Engineer: The target is the PRC barrel domain of ribosome maturation factor RimM from Gluconacetobacter diazotrophicus: QDEFYFTDLIGMDVRAQGTDAPLGRVLVVHDYGAGVSLELGGQGHAPLILPFTRACFPVVDVAAGRIEAVLPDEIEVQGDLSD

The starting antibody Fv, numbered sequentially along each chain, is: VH: QVQLVQSEAEVKKPGSSVKVSCKASGGLFINSAISWVRQAPGQGLEWMGGIILMFGSINYAQKFQGRVTITADKSTSTAYMELSSLRSEDTAVYYCARMIWGTVDDSDDDYDYWGQGTLVTVSS VL: DIQMTQSPSSLSASVGDRVTITCRASQSIGSALNWYQQKPGKAPKLLIYAASKLESGVPSRFSGSGSGTDFTLTISSLQPEDFATYYCQQELTFPLTFGQGTKVEIK

Co-folded model of the target and the binder:
């Protein structure tokens, strides 16, 4: 309960908040000094990199295996939502 | 419930360092971040840096890079901000703030809690 | 860094007035915008997050709107306890940045 490791996030399902549209799974956690970002993709989804902020990821629930994301307007988005 | 209690006000000489503590009485949740924000007298809010607890990821505003160090101690539920090479313009109130990511059972985006502030006065 | 610019820097208003404060980001931040209220000698208090979502316990006379680069905080009917300084803050990317503040004073 007191600790999460970023490896627990890898493979977690990511859904768009509100619509529940799938955005793929967490592929990579990036930490390059400008903050942490999650790279999403797999299962036919193009890679999408979003900053790990509450605005972009309002829900992060390791126990439920679920992450909810909100795509910011005009941010560089590499994902393709086919559903 | 979570309260953030900061260390007491300090008076420092130029060139010294200060370390401000921020204890979370309800614990430091791994799904949270601690930010440090300062406010000089009569001035606005200035973000200094923060730590994302899940990753131990630390980010600093460029203005403070090289002078600020942010750490956290999970065993004592306490975050720290240390500012070195103090100058008179570093006289300010220093706040810690906790930001929380939500869960599916409790989308608790409503818990954005601030400490009471710590006045640091830098004078000869 | 994303610069946040608030307008006006200060305003005078009477109880019951509708008050509007604007905030402009130097680049798109989507809806990653918070509004804080700060009274003298106190820590800031979160009012609005995600541009338009009301924090628990905040009166419904406060509302937020906007996305991208242009955001507005509205107080529909100003109350005596609303005389304070208001700050916007972007939460899209580090470093997090605040607007310079808007002081709301009694006329």

Analyst: All the structures and binding outcomes we discuss are computed, not measured.

Engineer: Take heavy Met99Gln, light Ser31Arg and light Ala32Ser. Met99 rests against target Arg54, Ser31 has no stable partner, and Ala32 grazes target Ala55. Is this variant stronger or weaker than the start?

Analyst: Neither, it is predicted to be about on par, so the start remains the working design. Light Arg31 forms a salt bridge with target Asp73, while heavy Asp112 loses its bridge to target Arg54. The two may offset each other.

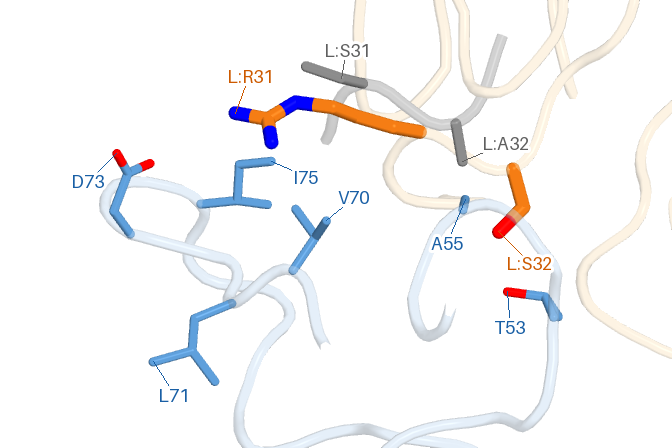
Light Ser31Arg and Ala32Ser near target Thr53, Ala55 and Asp73, with old side chains gray, new ones orange and target residues blue. In every panel, a dashed line is a polar contact in that particular model; only those that persist from model to model count as bonds in the text.

Engineer: Heavy Ser57 hydrogen-bonds to target Asp31, while heavy Ser107 and light Ala32 brush target Val59 and Ala55, respectively. What is expected from heavy Ser57Asn, heavy Ser107Gln and light Ala32Ser?

Analyst: Binding is likely impaired. Asn57 keeps the hydrogen bond and meets target Val36, but heavy Ile52 loses that valine, and Gln107 finds no lasting partner. Disturbed hydrophobic packing may be the cost.

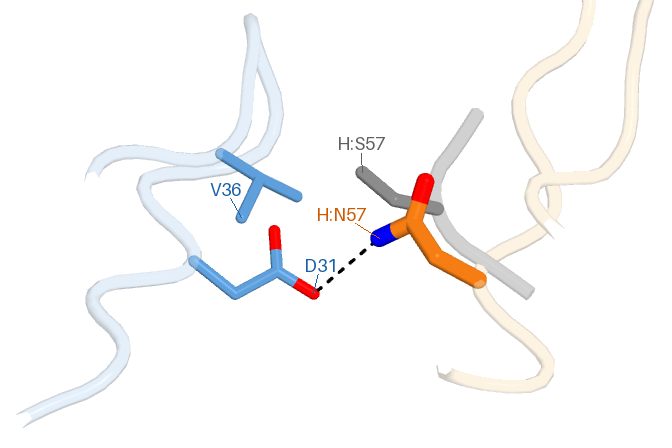
Heavy Ser57Asn beside target Asp31 and Val36.

Engineer: Suppose we swap in heavy Ile52Pro and light Leu92Ile. Ile52 touches target Val36 and Phe52, and Leu92 touches target Pro72 and Ile75. Is that an upgrade?

Analyst: No, a large predicted downgrade, with no reliable bound structure. Proline may distort CDR-H2, though its effect cannot be separated from the light swap.

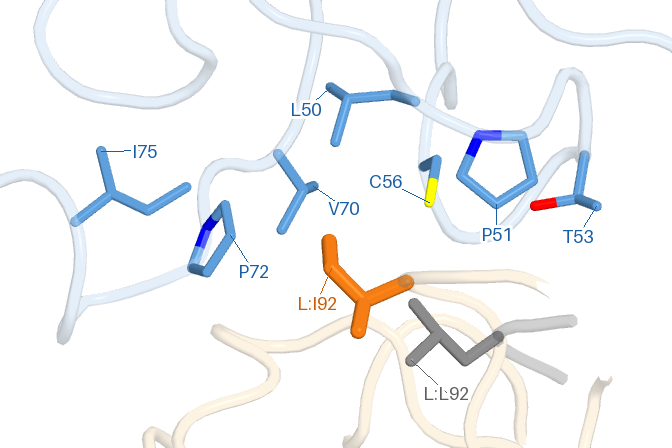
Light Leu92Ile near target Pro51, Pro72 and Ile75.

Engineer: Are heavy Ser57Tyr and light Gly30Phe likely to harm binding? Ser57 bonds to target Asp31, and Gly30 just reaches target Pro72 and Asp73.

Analyst: Yes, the pair is predicted to be harmful. Tyr57 hydrogen-bonds to the backbone of target Gly33 and Gly35, and Phe30 lies against target Pro72, Glu74 and Ile75. These added contacts don't explain the decline.

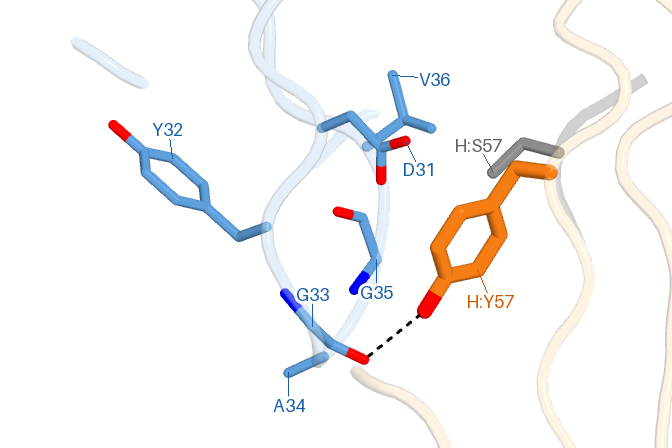
Heavy Ser57Tyr with target Asp31, Gly33, Gly35 and Val36.

Engineer: What happens with heavy Met99Glu, heavy Trp101Tyr and light Thr93Gly? Met99 contacts target Arg54, and Thr93 has no regular contact. Trp101 nestles among target Phe52, Thr53, Arg54, Phe57 and Val60, bonding to the Phe57 backbone.

Analyst: Predicted binding deteriorates sharply, and the antibody cannot be placed with confidence. Tyrosine may fill the tryptophan's largely hydrophobic site poorly, but the other swaps could contribute.

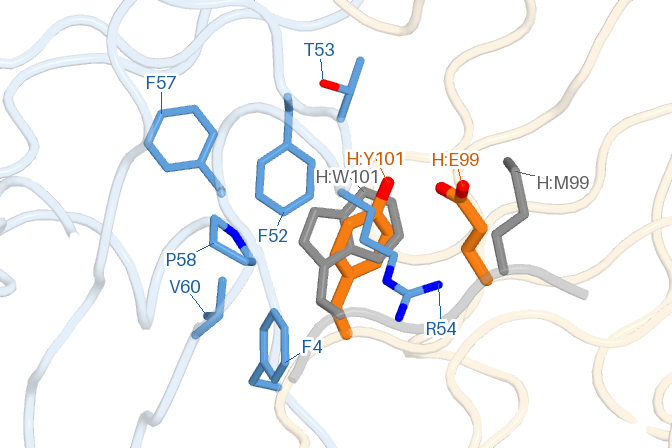
Heavy Trp101Tyr and Met99Glu near target Phe52, Arg54, Phe57 and Val60.

Engineer: Heavy Tyr111 skims target Arg54, heavy Asp112 salt-bridges it, and light Ser31 lacks a steady partner. Is a variant with heavy Tyr111Leu, heavy Asp112Ser and light Ser31Arg stronger or weaker?

Analyst: Stronger, by prediction, and all three enter the working design. Target Arg54 now lies against heavy Leu111 and light Tyr49, trading salt bridges with heavy Asp112 and light Glu91 for one with light Glu55. Light Arg31 only brushes target Ala55 and Asp73, so the gain may come from housing Arg54 better.

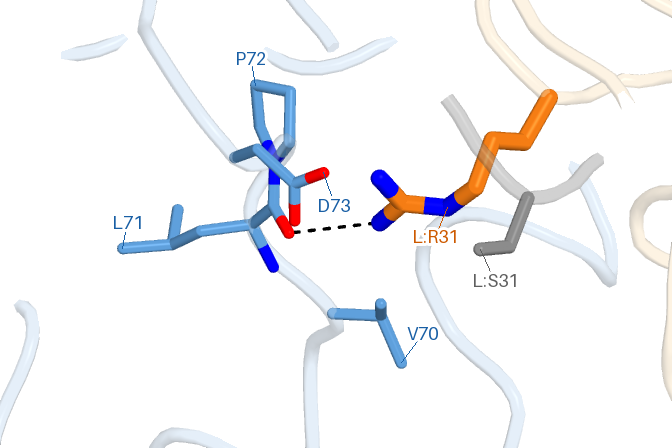
Light Ser31Arg near target Pro72 and Asp73.

Engineer: What is the expected outcome of heavy Gly56Asp and heavy Ser107Gln? Neither old residue consistently touches the target in the working design.

Analyst: Binding is likely improved, and both carry forward. Gln107 hydrogen-bonds to target Gln17 and leans on target Val59, while Asp56 has no steady contact. Gln107 lacked these partners earlier, so its value may depend on the surrounding swaps.

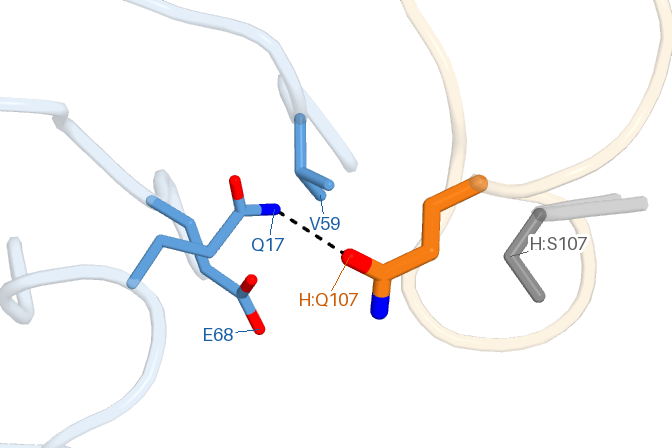
Heavy Ser107Gln with target Gln17, Val59 and Glu68.

Engineer: Would heavy Leu28Ile, heavy Phe55Leu and light Leu92Lys be an upgrade? Leu28 meets target Phe4, Leu92 now meets target Pro51, and Phe55 sits among target Phe6, Leu9, Val29, Val36 and Phe52.

Analyst: No, a steep computed downgrade, without a trustworthy binding geometry. Leucine may underfill the phenylalanine's pocket, and lysine brings charge to a nonpolar contact.

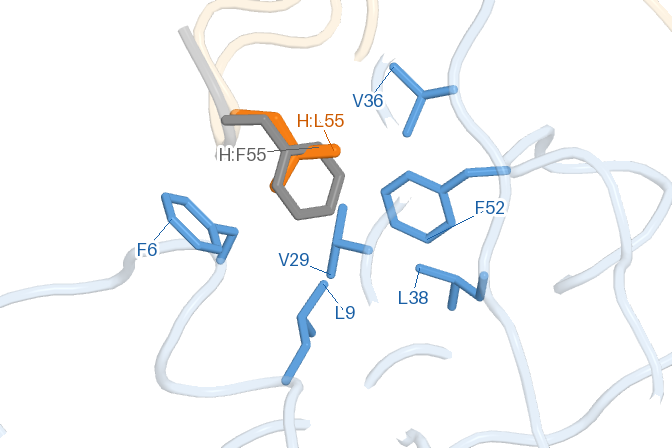
Heavy Phe55Leu among target Phe6, Leu9, Val29, Val36 and Phe52.

Engineer: Is combining heavy Met99Gly, Trp101Phe and Leu111Tyr likely to be harmful? Met99 and Leu111 contact target Arg54, and Trp101 contacts target Phe52, Phe57 and Val60.

Analyst: Yes, it is predicted to be very harmful, and no dependable complex emerges. Phenylalanine lacks tryptophan's size and ring hydrogen-bond donor, while glycine removes a side chain, so CDR-H3 may lose its seating.

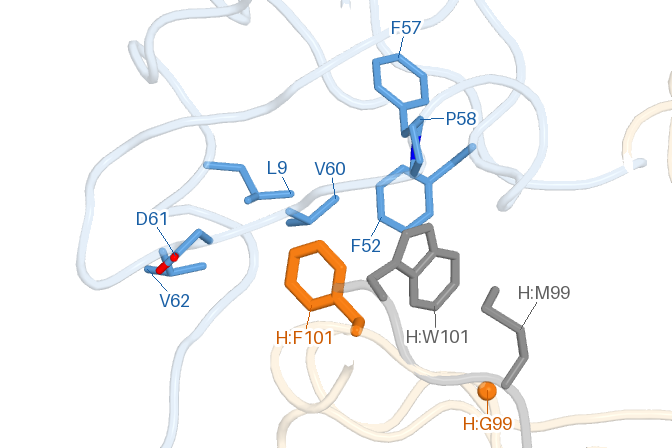
Heavy Trp101Phe and Met99Gly, laid onto the earlier design's pose, near target Phe52, Phe57 and Val60.

Engineer: What happens when the binder carries heavy Ile100Glu and light Gly30Leu? Neither position currently holds a stable contact.

Analyst: Modelled binding improves, and both join the working design. Leu30 settles against target Pro72 and Glu100 grazes target Arg54, although heavy Trp101 loses its hydrogen bond to target Phe57. Nonpolar packing on proline and negative charge near arginine could each help.

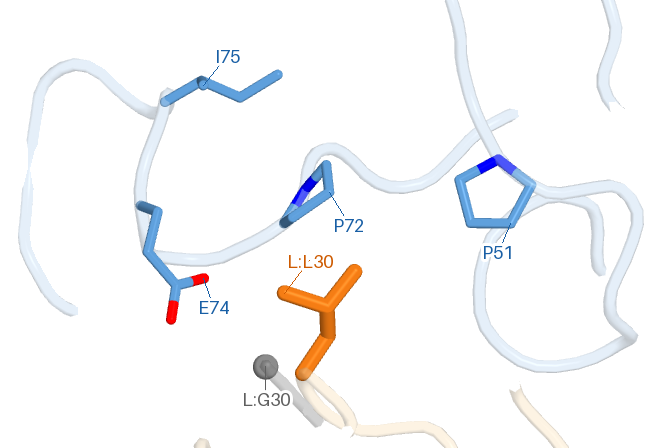
Light Gly30Leu near target Pro51, Pro72 and Ile75.

Engineer: Heavy Ile30 rests on target Phe4, and heavy Leu111 on target Arg54. Does heavy Ile30Phe with Leu111Tyr bind more strongly or more weakly?

Analyst: More weakly, as computed. Phe30 loses target Phe4. Tyr111 still touches target Arg54, but that arginine's bridge to light Glu55 disappears. Either loss could be responsible.

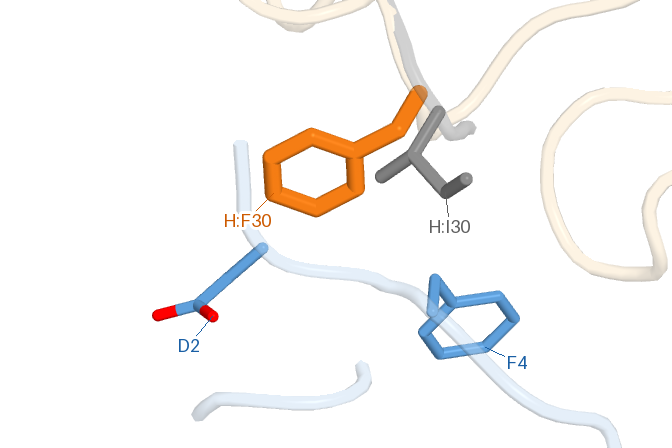
Heavy Ile30Phe near target Asp2 and Phe4.

Engineer: What should we expect from heavy Ile52Phe, heavy Gly102Pro and light Tyr49His? Ile52 touches target Val36, Gly102 pairs backbone to backbone with target Pro58 and Val60, and framework Tyr49 contacts target Arg54.

Analyst: Binding is expected to be severely impaired. Pro102 has no amide hydrogen and loses the bond to target Pro58. Phe52 and His49 keep their partners, but light Glu55 loses its salt bridge. The broken polar contacts plausibly contribute.

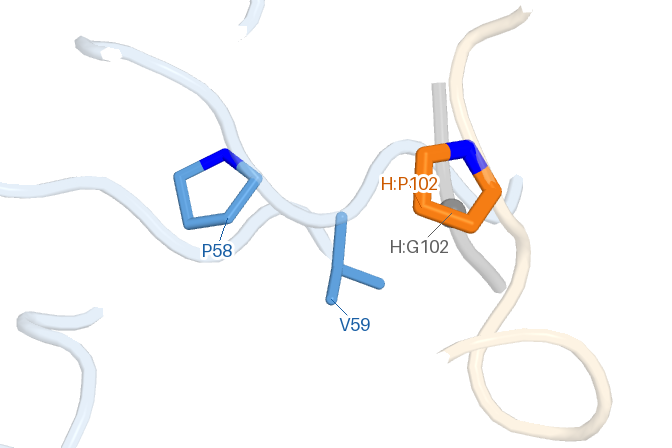
Heavy Gly102Pro beside target Pro58 and Val59.

Engineer: Suppose we use heavy Met54Phe and light Leu92Gln. Met54 lies against target Phe4, Phe6 and Leu9, and Leu92 against target Pro51. An upgrade?

Analyst: No, a major predicted downgrade. Heavy Phe54 keeps target Leu9 but exchanges Phe4 and Phe6 for Phe52 and Val60. Light Gln92 retains its contact, while heavy Ile30 loses target Phe4 and light Arg31 loses a bridge to target Asp73. The rigid ring may shift the fit.

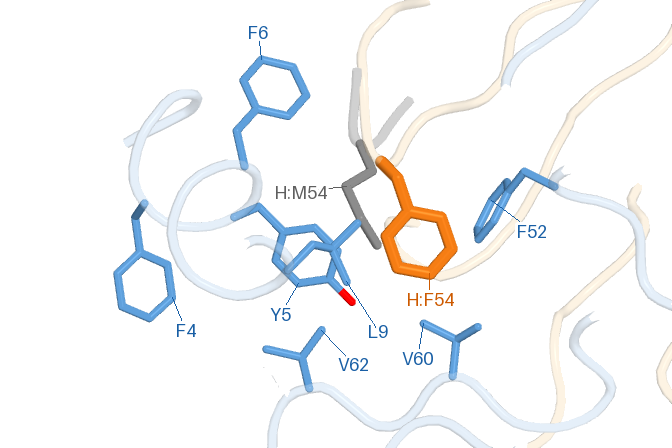
Heavy Met54Phe among target Phe4, Phe6, Leu9, Phe52 and Val60.

Engineer: Would heavy Val104Leu and light Ala32Tyr do harm? Val104 touches target Asp61 and Arg66, its backbone bonding to Asp61, and Ala32 skims target Ala55.

Analyst: Yes, great harm is predicted. Leu104 adds target Val59, and Tyr32 reaches target Leu50, Cys56, Val70 and Pro72. However, heavy Asn31, heavy Leu111 and light Arg31 lose interactions with target Val60, Arg54 and Asp73, respectively. The added bulk may displace them.

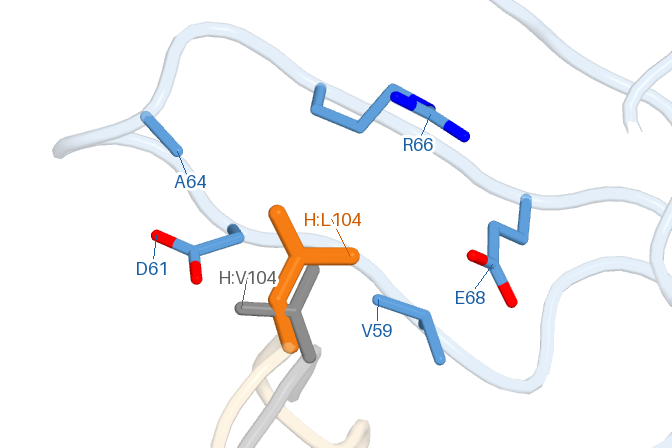
Heavy Val104Leu with target Val59, Asp61 and Arg66.

Engineer: How does binding respond to heavy Leu111Phe, light Ala32Asp and light Phe94Gln? Leu111 meets target Arg54, Ala32 grazes target Ala55, and Phe94 covers target Ala34 and Gly35, with a backbone bond to Ala34.

Analyst: It is expected to deteriorate greatly, and the new contacts are too uncertain to read. Burying an aspartate or removing the ring from that target loop could be costly.

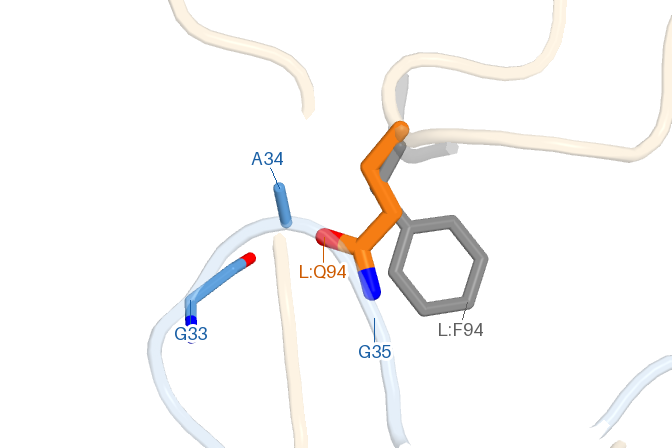
Light Phe94Gln, laid onto the earlier design's pose, beside target Gly33, Ala34 and Gly35.

Engineer: Is a variant with heavy Trp101Phe, heavy Thr103Lys and light Ala32Asp stronger or weaker? Trp101 contacts target Phe52, Thr53, Phe57 and Val60, Thr103 contacts target Asp61, and Ala32 brushes target Ala55.

Analyst: Far weaker, by prediction, with no credible placement on the target. Shrinking the tryptophan is again a suspect, though no variant changes it alone.

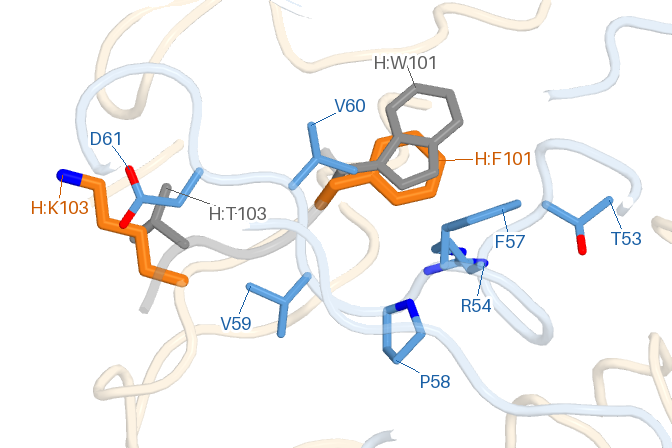
Heavy Trp101Phe and Thr103Lys near target Phe57, Val60 and Asp61.

Engineer: Which design comes out best overall?

Analyst: The working design with heavy Gly56Asp, Ile100Glu, Ser107Gln, Tyr111Leu and Asp112Ser, plus light Gly30Leu and Ser31Arg. It is predicted to bind far better than the start, with moderate confidence in its interface.

Its sequence is: VH: QVQLVQSEAEVKKPGSSVKVSCKASGGLFINSAISWVRQAPGQGLEWMGGIILMFDSINYAQKFQGRVTITADKSTSTAYMELSSLRSEDTAVYYCARMEWGTVDDQDDDLSYWGQGTLVTVSS VL: DIQMTQSPSSLSASVGDRVTITCRASQSILRALNWYQQKPGKAPKLLIYAASKLESGVPSRFSGSGSGTDFTLTISSLQPEDFATYYCQQELTFPLTFGQGTKVEIK

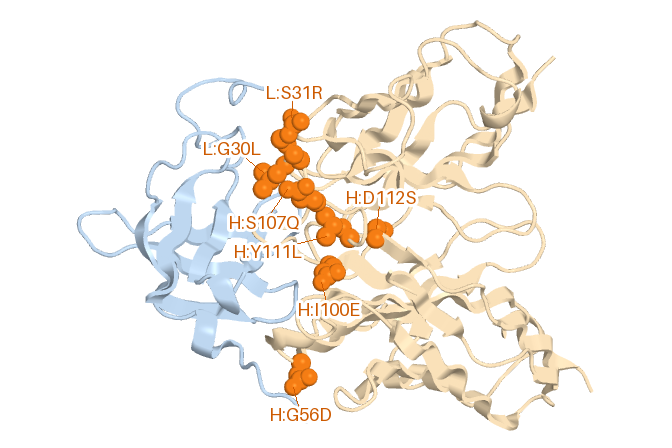
The whole final complex, with the target pale blue, the binder pale orange and side chains that differ from the start as orange spheres.

Engineer: What does this target want from a binder?

Analyst: The predictions favor a hydrophobic core: flexible heavy Met54 and aromatic heavy Phe55 against target Phe6 and Leu9, heavy Ile30 and Ile52 on target Phe4 and Val36, and heavy Trp101 among target Phe52, Phe57 and Val60. Heavy Gly102, heavy Val104 and light Phe94 supply backbone hydrogen bonds.

Around that core, they favor enclosing target Arg54 with heavy Met99, heavy Leu111, light Tyr49 and acidic light Glu55. Light Leu30 and Leu92 suit target Pro72 and Pro51, and light Arg31 complements target Asp73.

Since the swaps come in groups, individual blame is tentative. Still, the predictions argue against proline at heavy 52 or 102, smaller residues at heavy 55 or 101, rings at heavy 54 or 111, and bulk or charge at light 32. Extra contacts are a poor trade when they dislodge established ones.